The binder covers a helical surface of the bacterial flagellar protein FliS, where hydrophobic side chains lie among charged and polar ones. It is a nanobody with three binding loops, CDR1 to CDR3. All structures and changes in binding described here are computed, and none has been checked by measurement.

FliS sequence: MNIAFARNEYTNTKTNSLSSKAENFEAISFALDQLLNSMQGLRETSDIEQKDSCFEKSLTSIYFLQKCLDFEAGGELAKNLFRVYEFSRQAVLDFVLREKGSENMDKSIEYVTLIKEGWTEIESSL

Starting nanobody: QVQLQESGGGLVQAGGSLRLSCAASGSIFDDNVVGWYRQAPGKQREFVAISYNGGTKNAGSVKGRFTISRDNAKNTVYLQMNSLEPEDTAVYYCNVYDGIGMYWGQGTQVTVSA

Numbering runs sequentially along each chain, without an antibody numbering scheme. Every substitution is in the nanobody, and each candidate is built on and compared with the running best, initially the starting design.

## Candidate 1

Should Tyr52→Gln with Met102→Thr be considered a downgrade? Yes, a large one is predicted. In the starting design, Tyr52 in CDR2 rests against FliS Leu93, and Met102 in CDR3 against FliS Tyr63. The candidate cannot be placed reliably. Both replacements are smaller and more polar, so either could weaken hydrophobic packing.

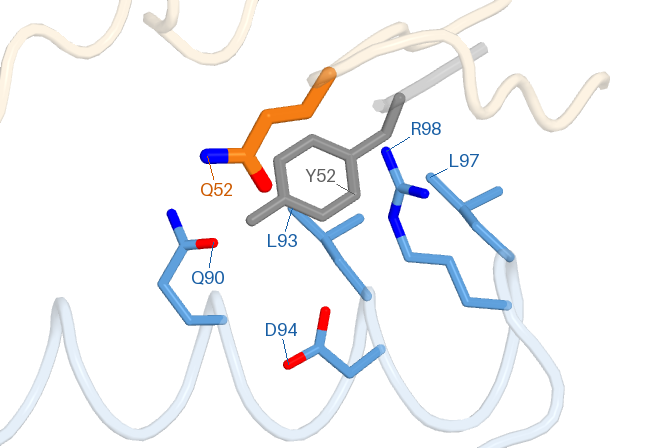
Tyr52→Gln near FliS Leu93, Leu97 and Arg98, with the old side chain gray, the new one orange and target residues blue. In every panel, a dashed line is a polar contact in that particular model; the description keeps to bonds found in a majority of the models.

## Candidate 2

With Ile100→Arg, does the binder become less sticky? No, it is predicted to be about equally sticky. Ile100 in CDR3 has no lasting contact, and arginine only grazes FliS Phe82, apparently too lightly to matter. The starting design stays.

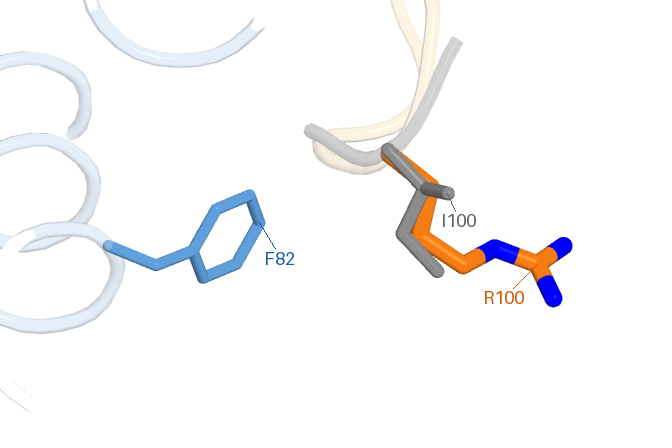
Ile100→Arg beside FliS Phe82.

## Candidate 3

How does Tyr52→Trp alter recognition of the target? Predicted recognition worsens sharply. Tyrosine's contact with FliS Leu93 gives way to an uncertain binding arrangement. Since tryptophan is also aromatic, the site probably needs something more particular, such as tyrosine's shape or hydroxyl.

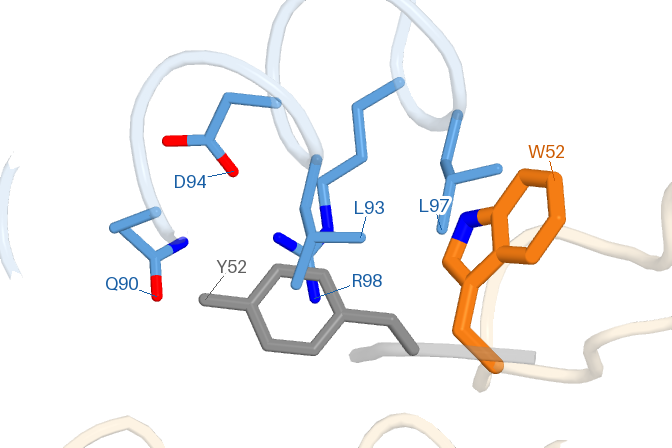
Tyr52→Trp near FliS Gln90, Leu93 and Leu97.

## Candidate 4

Could Gly55→Asp with Gly99→Tyr cost the binder some grip? Yes, the modelled grip loosens. Gly55 in CDR2 skims FliS Leu97 and Arg98, while Gly99 in CDR3 skims FliS Gln66, Phe82, Glu86 and Arg89. No dependable structure emerges. Either new side chain could crowd the surface or restrict its loop.

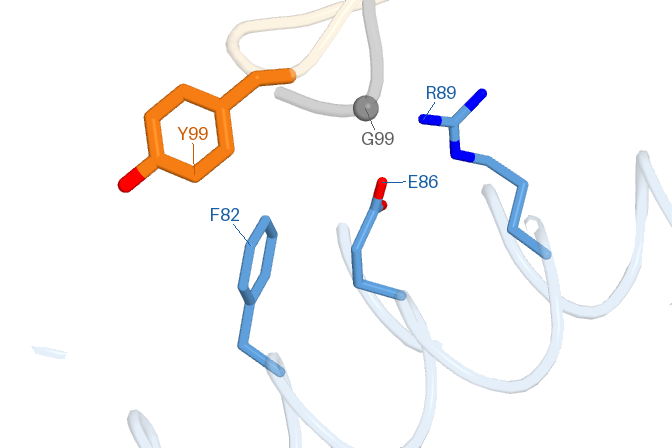
Gly99→Tyr, overlaid on the earlier pose, near FliS Phe82, Glu86 and Arg89.

## Candidate 5

Is Gly55→Glu a downgrade from the running best? No, it is essentially a lateral move in predicted binding. Glutamate makes fuller contact with FliS Leu97 than glycine does. Binder Tyr37 and Tyr52 gain packing on FliS Glu56 and Leu97, respectively, while binder Asn53 and Lys57 lose theirs on FliS Arg98 and Phe55. These changes may cancel, and the substitution is not kept.

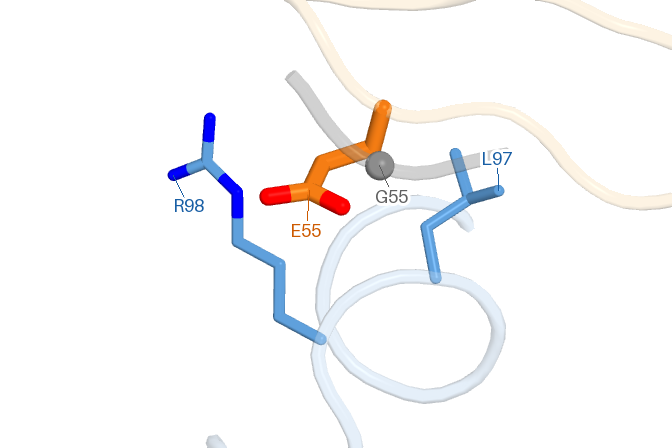
Gly55→Glu beside FliS Leu97 and Arg98.

## Candidate 6

Do Asn53→Arg, Gly55→Ala and Tyr97→Lys make the binder less sticky? Yes, it is expected to be less sticky. Beforehand, Asn53 in CDR2 forms a backbone hydrogen bond with FliS Arg98, and Gly55 lies nearby. Tyr97 in CDR3 lies against FliS Tyr63 and Arg89 and hydrogen-bonds to FliS Gln66. The new contacts are unresolved. Losing the ring and placing positive charges near target arginines are both possible causes.

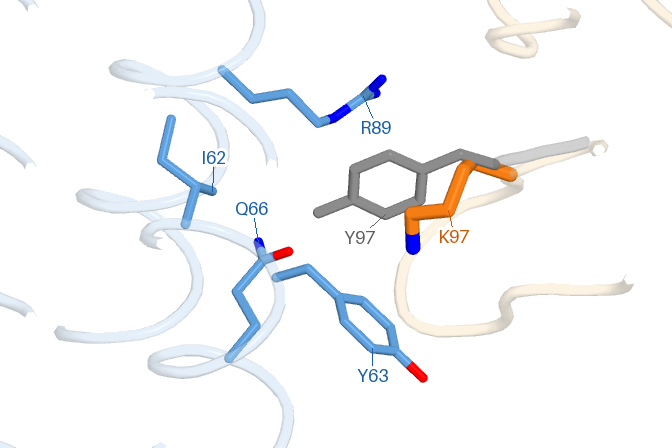
Tyr97→Lys, overlaid on the earlier pose, near FliS Tyr63, Gln66 and Arg89.

## Candidate 7

What do Tyr52→Ser, Asn58→Pro and Tyr97→Ile do to recognition? It becomes much worse in the prediction, with no trustworthy placement. The rings that meet FliS Leu93, Tyr63 and Arg89 disappear, and proline constrains CDR2 where Asn58 brushes FliS Asp52. Any of these could contribute.

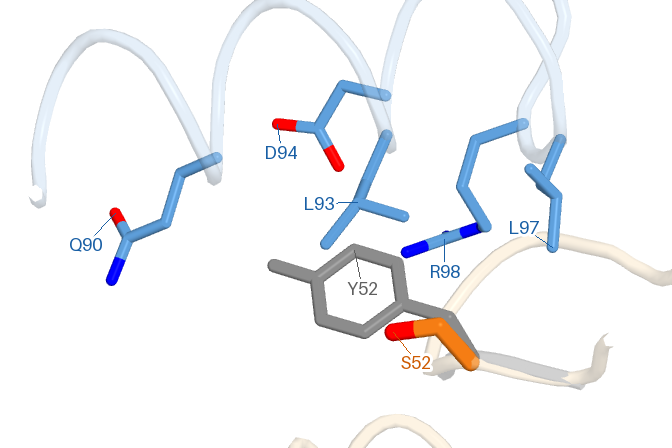
Tyr52→Ser, overlaid on the earlier pose, near FliS Leu93, Leu97 and Arg98.

## Candidate 8

Could Asp31→Pro, Asn53→Asp and Gly101→Leu loosen the grip? Yes, the computed grip is far looser. Asp31 in CDR1 and Gly101 in CDR3 only graze FliS Arg89 and Tyr63, respectively, while Asn53 holds FliS Arg98. Aspartate might seem a natural partner for that arginine, but the candidate finds no convincing fit, and the cause cannot be isolated.

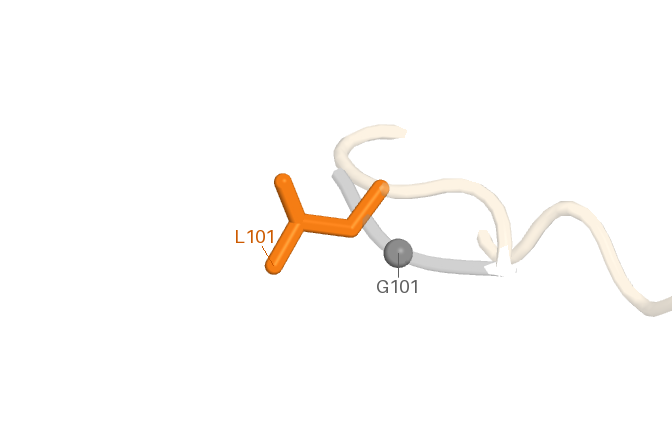
Gly101→Leu, with no target residue close enough to draw.

## Candidate 9

Should Ile100→Arg with Gly101→Asp count as a downgrade? No, it is a predicted upgrade and becomes the running best. Arg100 settles against FliS Phe82, where isoleucine had no steady partner. Asp101 trades glycine's faint touch on FliS Tyr63 for a salt bridge to FliS Lys67. Because Arg100 alone changes little, the aspartate probably makes the difference, although the two may cooperate.

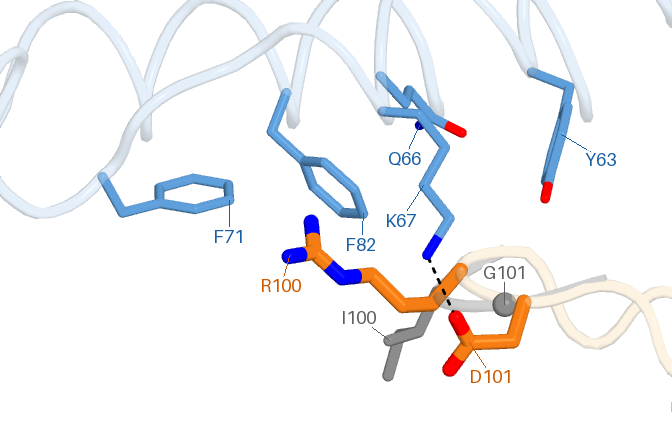
Ile100→Arg and Gly101→Asp near FliS Tyr63, Lys67 and Phe82.

## Candidate 10

With Thr56→Tyr, Tyr97→Arg and Arg100→Tyr, is the binder less sticky? Yes, far less by prediction. In the running best, Thr56 in CDR2 skims FliS Leu97, Tyr97 meets FliS Tyr63, Gln66 and Arg89, and Arg100 meets FliS Phe82. The candidate's position is uncertain. Putting a positive charge in place of the ring at 97 is again a suspect, though unproven.

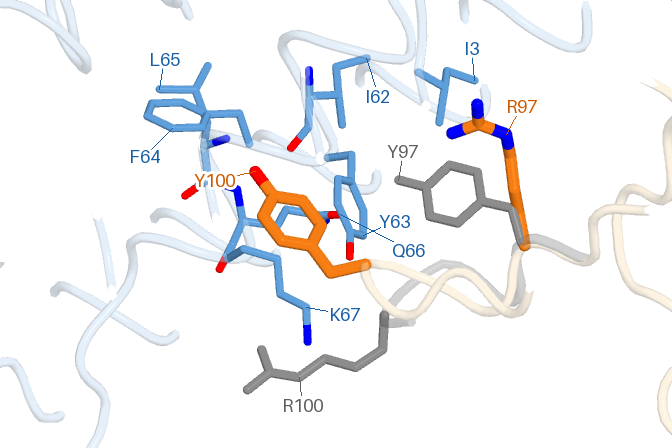
Arg100→Tyr and Tyr97→Arg, overlaid on the earlier pose, near FliS Ile62, Tyr63, Gln66 and Lys67.

## Candidate 11

How does Gly99→Glu affect recognition? Predicted recognition is essentially unchanged, so Gly99 stays. Like glycine, glutamate only brushes FliS Gln66, Phe82, Glu86 and Arg89, forming no salt bridge. Binder Tyr97 gains contact with FliS Leu59, without clear benefit.

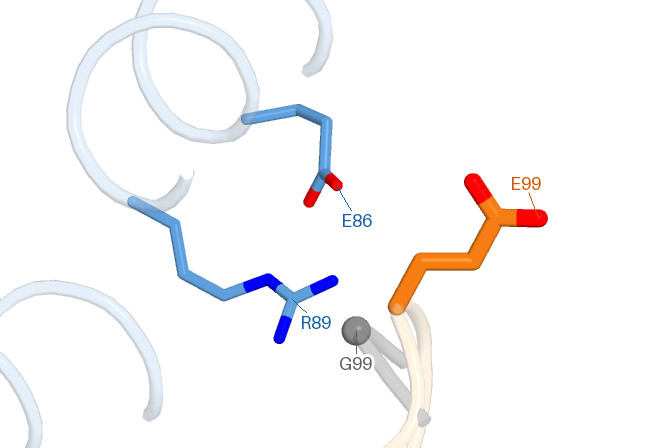
Gly99→Glu near FliS Glu86 and Arg89.

## Candidate 12

Could Asp31→Ser, Asn53→Arg and Gly55→Ala cost some grip? No, the modelled grip tightens, and all three are carried forward. Position 31 has no steady contact before or after. Ala55 nestles against FliS Leu97, which glycine only skims. Binder Tyr37 and Phe47 gain packing and a backbone hydrogen bond, respectively, with FliS Glu56.

Arg53 gives up asparagine's hydrogen bond and brings a like charge near FliS Arg98, so its own contacts do not explain the gain. No single substitution can take the credit. Since Arg53 and Ala55 also appear in candidate 6, Lys97 looks the likelier problem there, although the backgrounds differ.

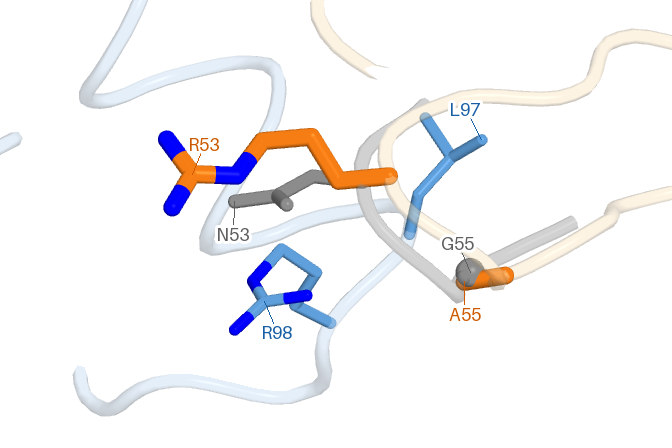
Asn53→Arg and Gly55→Ala beside FliS Leu97 and Arg98.

## Candidate 13

Is the combination of Ala55→Gly, Gly99→Leu and Asp101→Tyr a downgrade? Yes, the predicted drop is steep, and the complex is poorly defined. It removes the methyl group against FliS Leu97 and the charge paired with FliS Lys67, while adding bulk near FliS Phe82. The losses may compound.

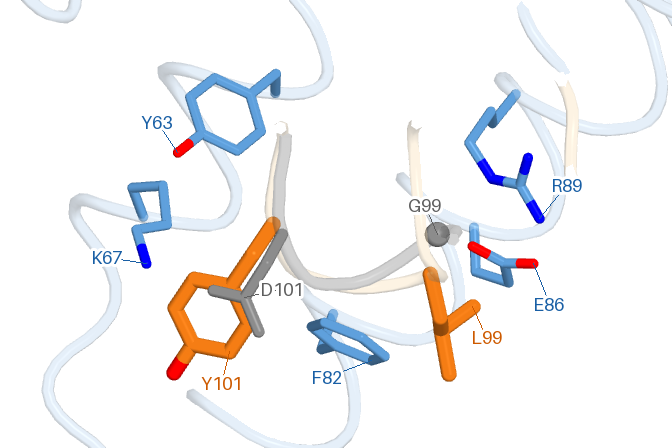
Gly99→Leu and Asp101→Tyr, overlaid on the earlier pose, near FliS Tyr63, Lys67 and Phe82.

## Candidate 14

Do Ser51→Gly, Ala59→Thr and Tyr97→Gly reduce stickiness? Yes, predicted stickiness falls greatly. Gly97 loses tyrosine's contacts with FliS Tyr63 and Arg89, and Gly51 in CDR2 loses serine's light touch on FliS Leu97. Thr59 hydrogen-bonds to FliS Glu56, whereas alanine only grazes FliS Asp52.

The whole binder shifts, gaining contacts with FliS Leu59, Tyr63 and Leu93, but binder Phe47 loses its contact with FliS Asp52 and its bond to FliS Glu56. The new contacts apparently cannot replace the old anchors.

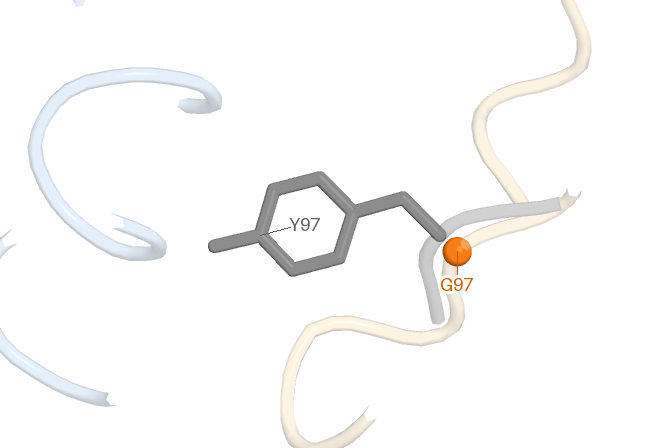
Tyr97→Gly, with the old binder overlaid on the new pose and no target residue close enough to draw.

## Candidate 15

How does Gly99→Tyr alone alter recognition? Computed recognition worsens, so glycine stays. Tyrosine lies against FliS Phe82, which glycine only brushes, so that added contact does not explain the result. Since glutamate is tolerated here, the bulky ring may be what suits the loop poorly.

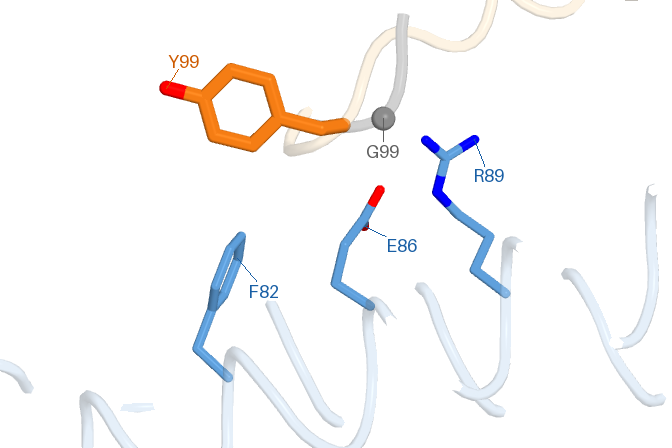
Gly99→Tyr near FliS Phe82, Glu86 and Arg89.

## Candidate 16

Could Val33→Ala, Ser51→Ala and Gly99→Arg weaken the grip? Yes, it is predicted to loosen greatly. Ala33 in CDR1 keeps valine's contact with FliS Leu93, but Ala51 no longer reaches FliS Leu97. Of glycine's light contacts, Arg99 retains only FliS Glu86, without a salt bridge. Binder Tyr97 also leaves FliS Tyr63, which may account for part of the loss.

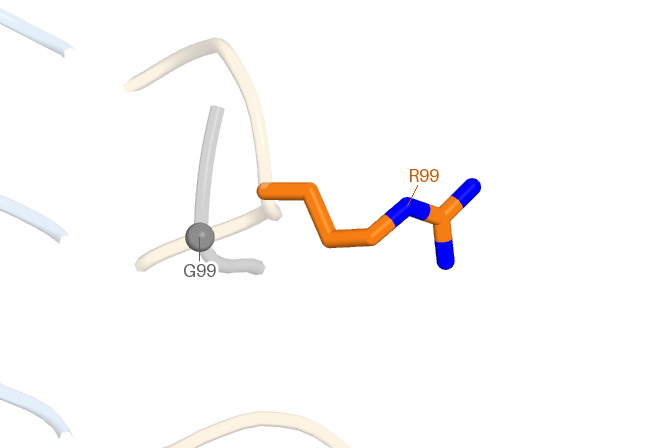
Gly99→Arg, with the old binder overlaid on the new pose and no target residue close enough to draw.

## Candidate 17

Should Tyr97→Trp be considered a downgrade? No, it is a predicted upgrade and the new running best. Tryptophan keeps tyrosine's contacts with FliS Tyr63 and Arg89 and extends to FliS Leu59 and Ile62. Binder Met102 gains a backbone hydrogen bond to FliS Tyr63, while binder Tyr37 leaves FliS Glu56. The larger ring probably covers this hydrophobic patch more fully.

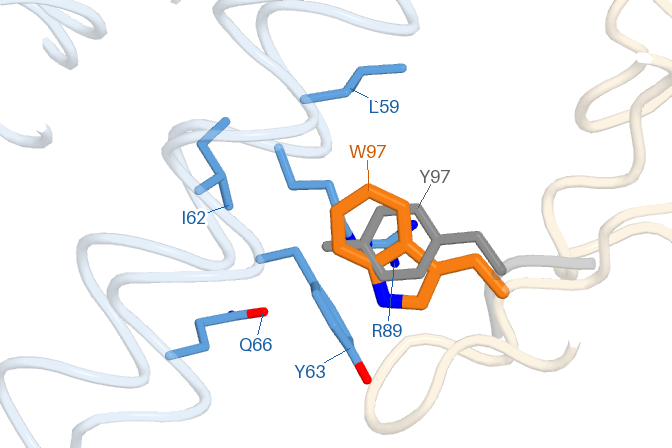
Tyr97→Trp among FliS Leu59, Ile62, Tyr63 and Arg89.

## Candidate 18

With Arg53→Tyr, Thr56→Tyr and Met102→His, does the binder lose stickiness? Yes, a large loss is expected. Beforehand, Arg53 lies against FliS Arg98, Thr56 skims FliS Leu97, and Met102 both touches and hydrogen-bonds to FliS Tyr63. Although the like-charge pairing is gone, no reliable arrangement results. The new rings may fit poorly, but their effects cannot be separated.

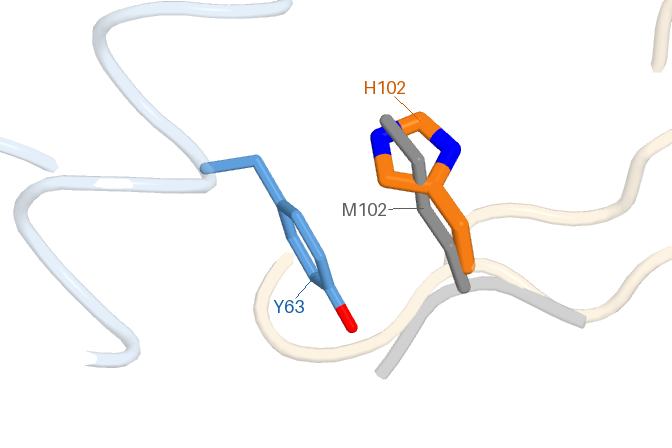
Met102→His, overlaid on the earlier pose, beside FliS Tyr63.

## Candidate 19

How do Val33→Asp and Lys57→Ser change recognition? Predicted recognition stays about the same, so neither is kept. Asp33 exchanges valine's contact with FliS Leu93 for a hydrogen bond to FliS Tyr63 and a salt bridge to FliS Arg89. Ser57 in CDR2 still meets FliS Leu97 but loses lysine's salt bridge to FliS Asp52 and its packing on FliS Phe55 and Val96. With contacts also gained and lost elsewhere, the changes seem to balance.

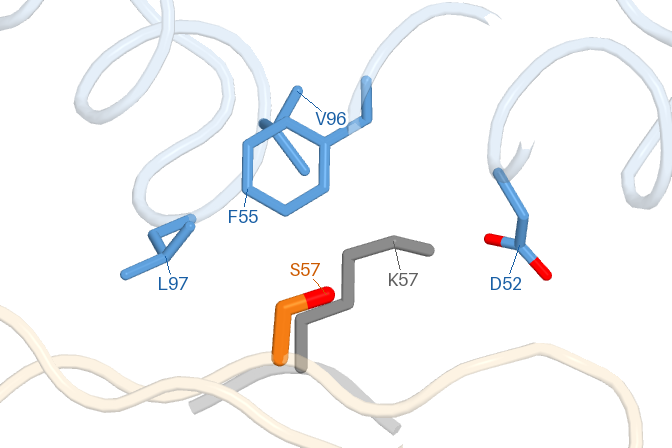
Lys57→Ser near FliS Asp52, Phe55, Val96 and Leu97.

## The final design

Candidate 17 is the overall best, carrying Asp31→Ser, Asn53→Arg, Gly55→Ala, Tyr97→Trp, Ile100→Arg and Gly101→Asp. Its interface is confidently modelled, and it is predicted to bind far better than the starting design.

Final nanobody: QVQLQESGGGLVQAGGSLRLSCAASGSIFDSNVVGWYRQAPGKQREFVAISYRGATKNAGSVKGRFTISRDNAKNTVYLQMNSLEPEDTAVYYCNVWDGRDMYWGQGTQVTVSA

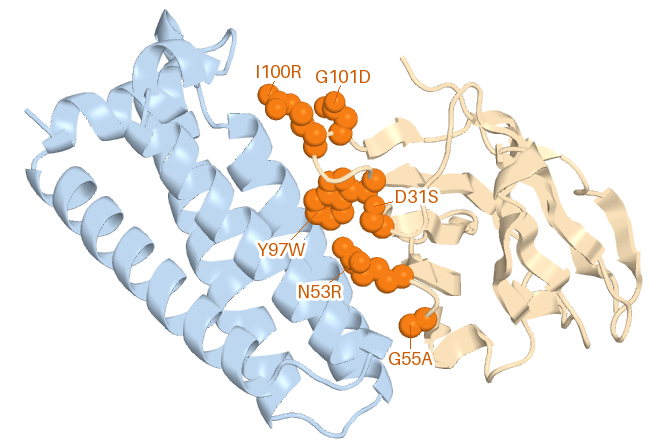
The final complex, with FliS pale blue, the binder pale orange and side chains that differ from the start as orange spheres.

## What FliS wants from a binder

In CDR3, the predictions favor a large aromatic side chain at 97, preferably tryptophan, against FliS Leu59, Ile62, Tyr63 and Arg89. They also favor aspartate at 101 facing FliS Lys67, tested alongside Arg100, and keeping Met102 against FliS Tyr63.

In CDR2, they favor Tyr52 against FliS Leu93. Ala55 on FliS Leu97 and Arg53 beside FliS Arg98 are supported only as a group with Ser31. Framework Phe47 and Gly60, with Ile50 and Lys57, hold the patch around FliS Asp52, Phe55 and Glu56, although losing Lys57 is tolerated when Val33 also becomes aspartate.

The predictions argue against tryptophan at 52 and tyrosine at 99. On weaker evidence from combined substitutions, they also disfavor small polar residues at 52, non-aromatic residues at 97, leucine or arginine at 99, tyrosine at 56, and bulky uncharged residues at 101.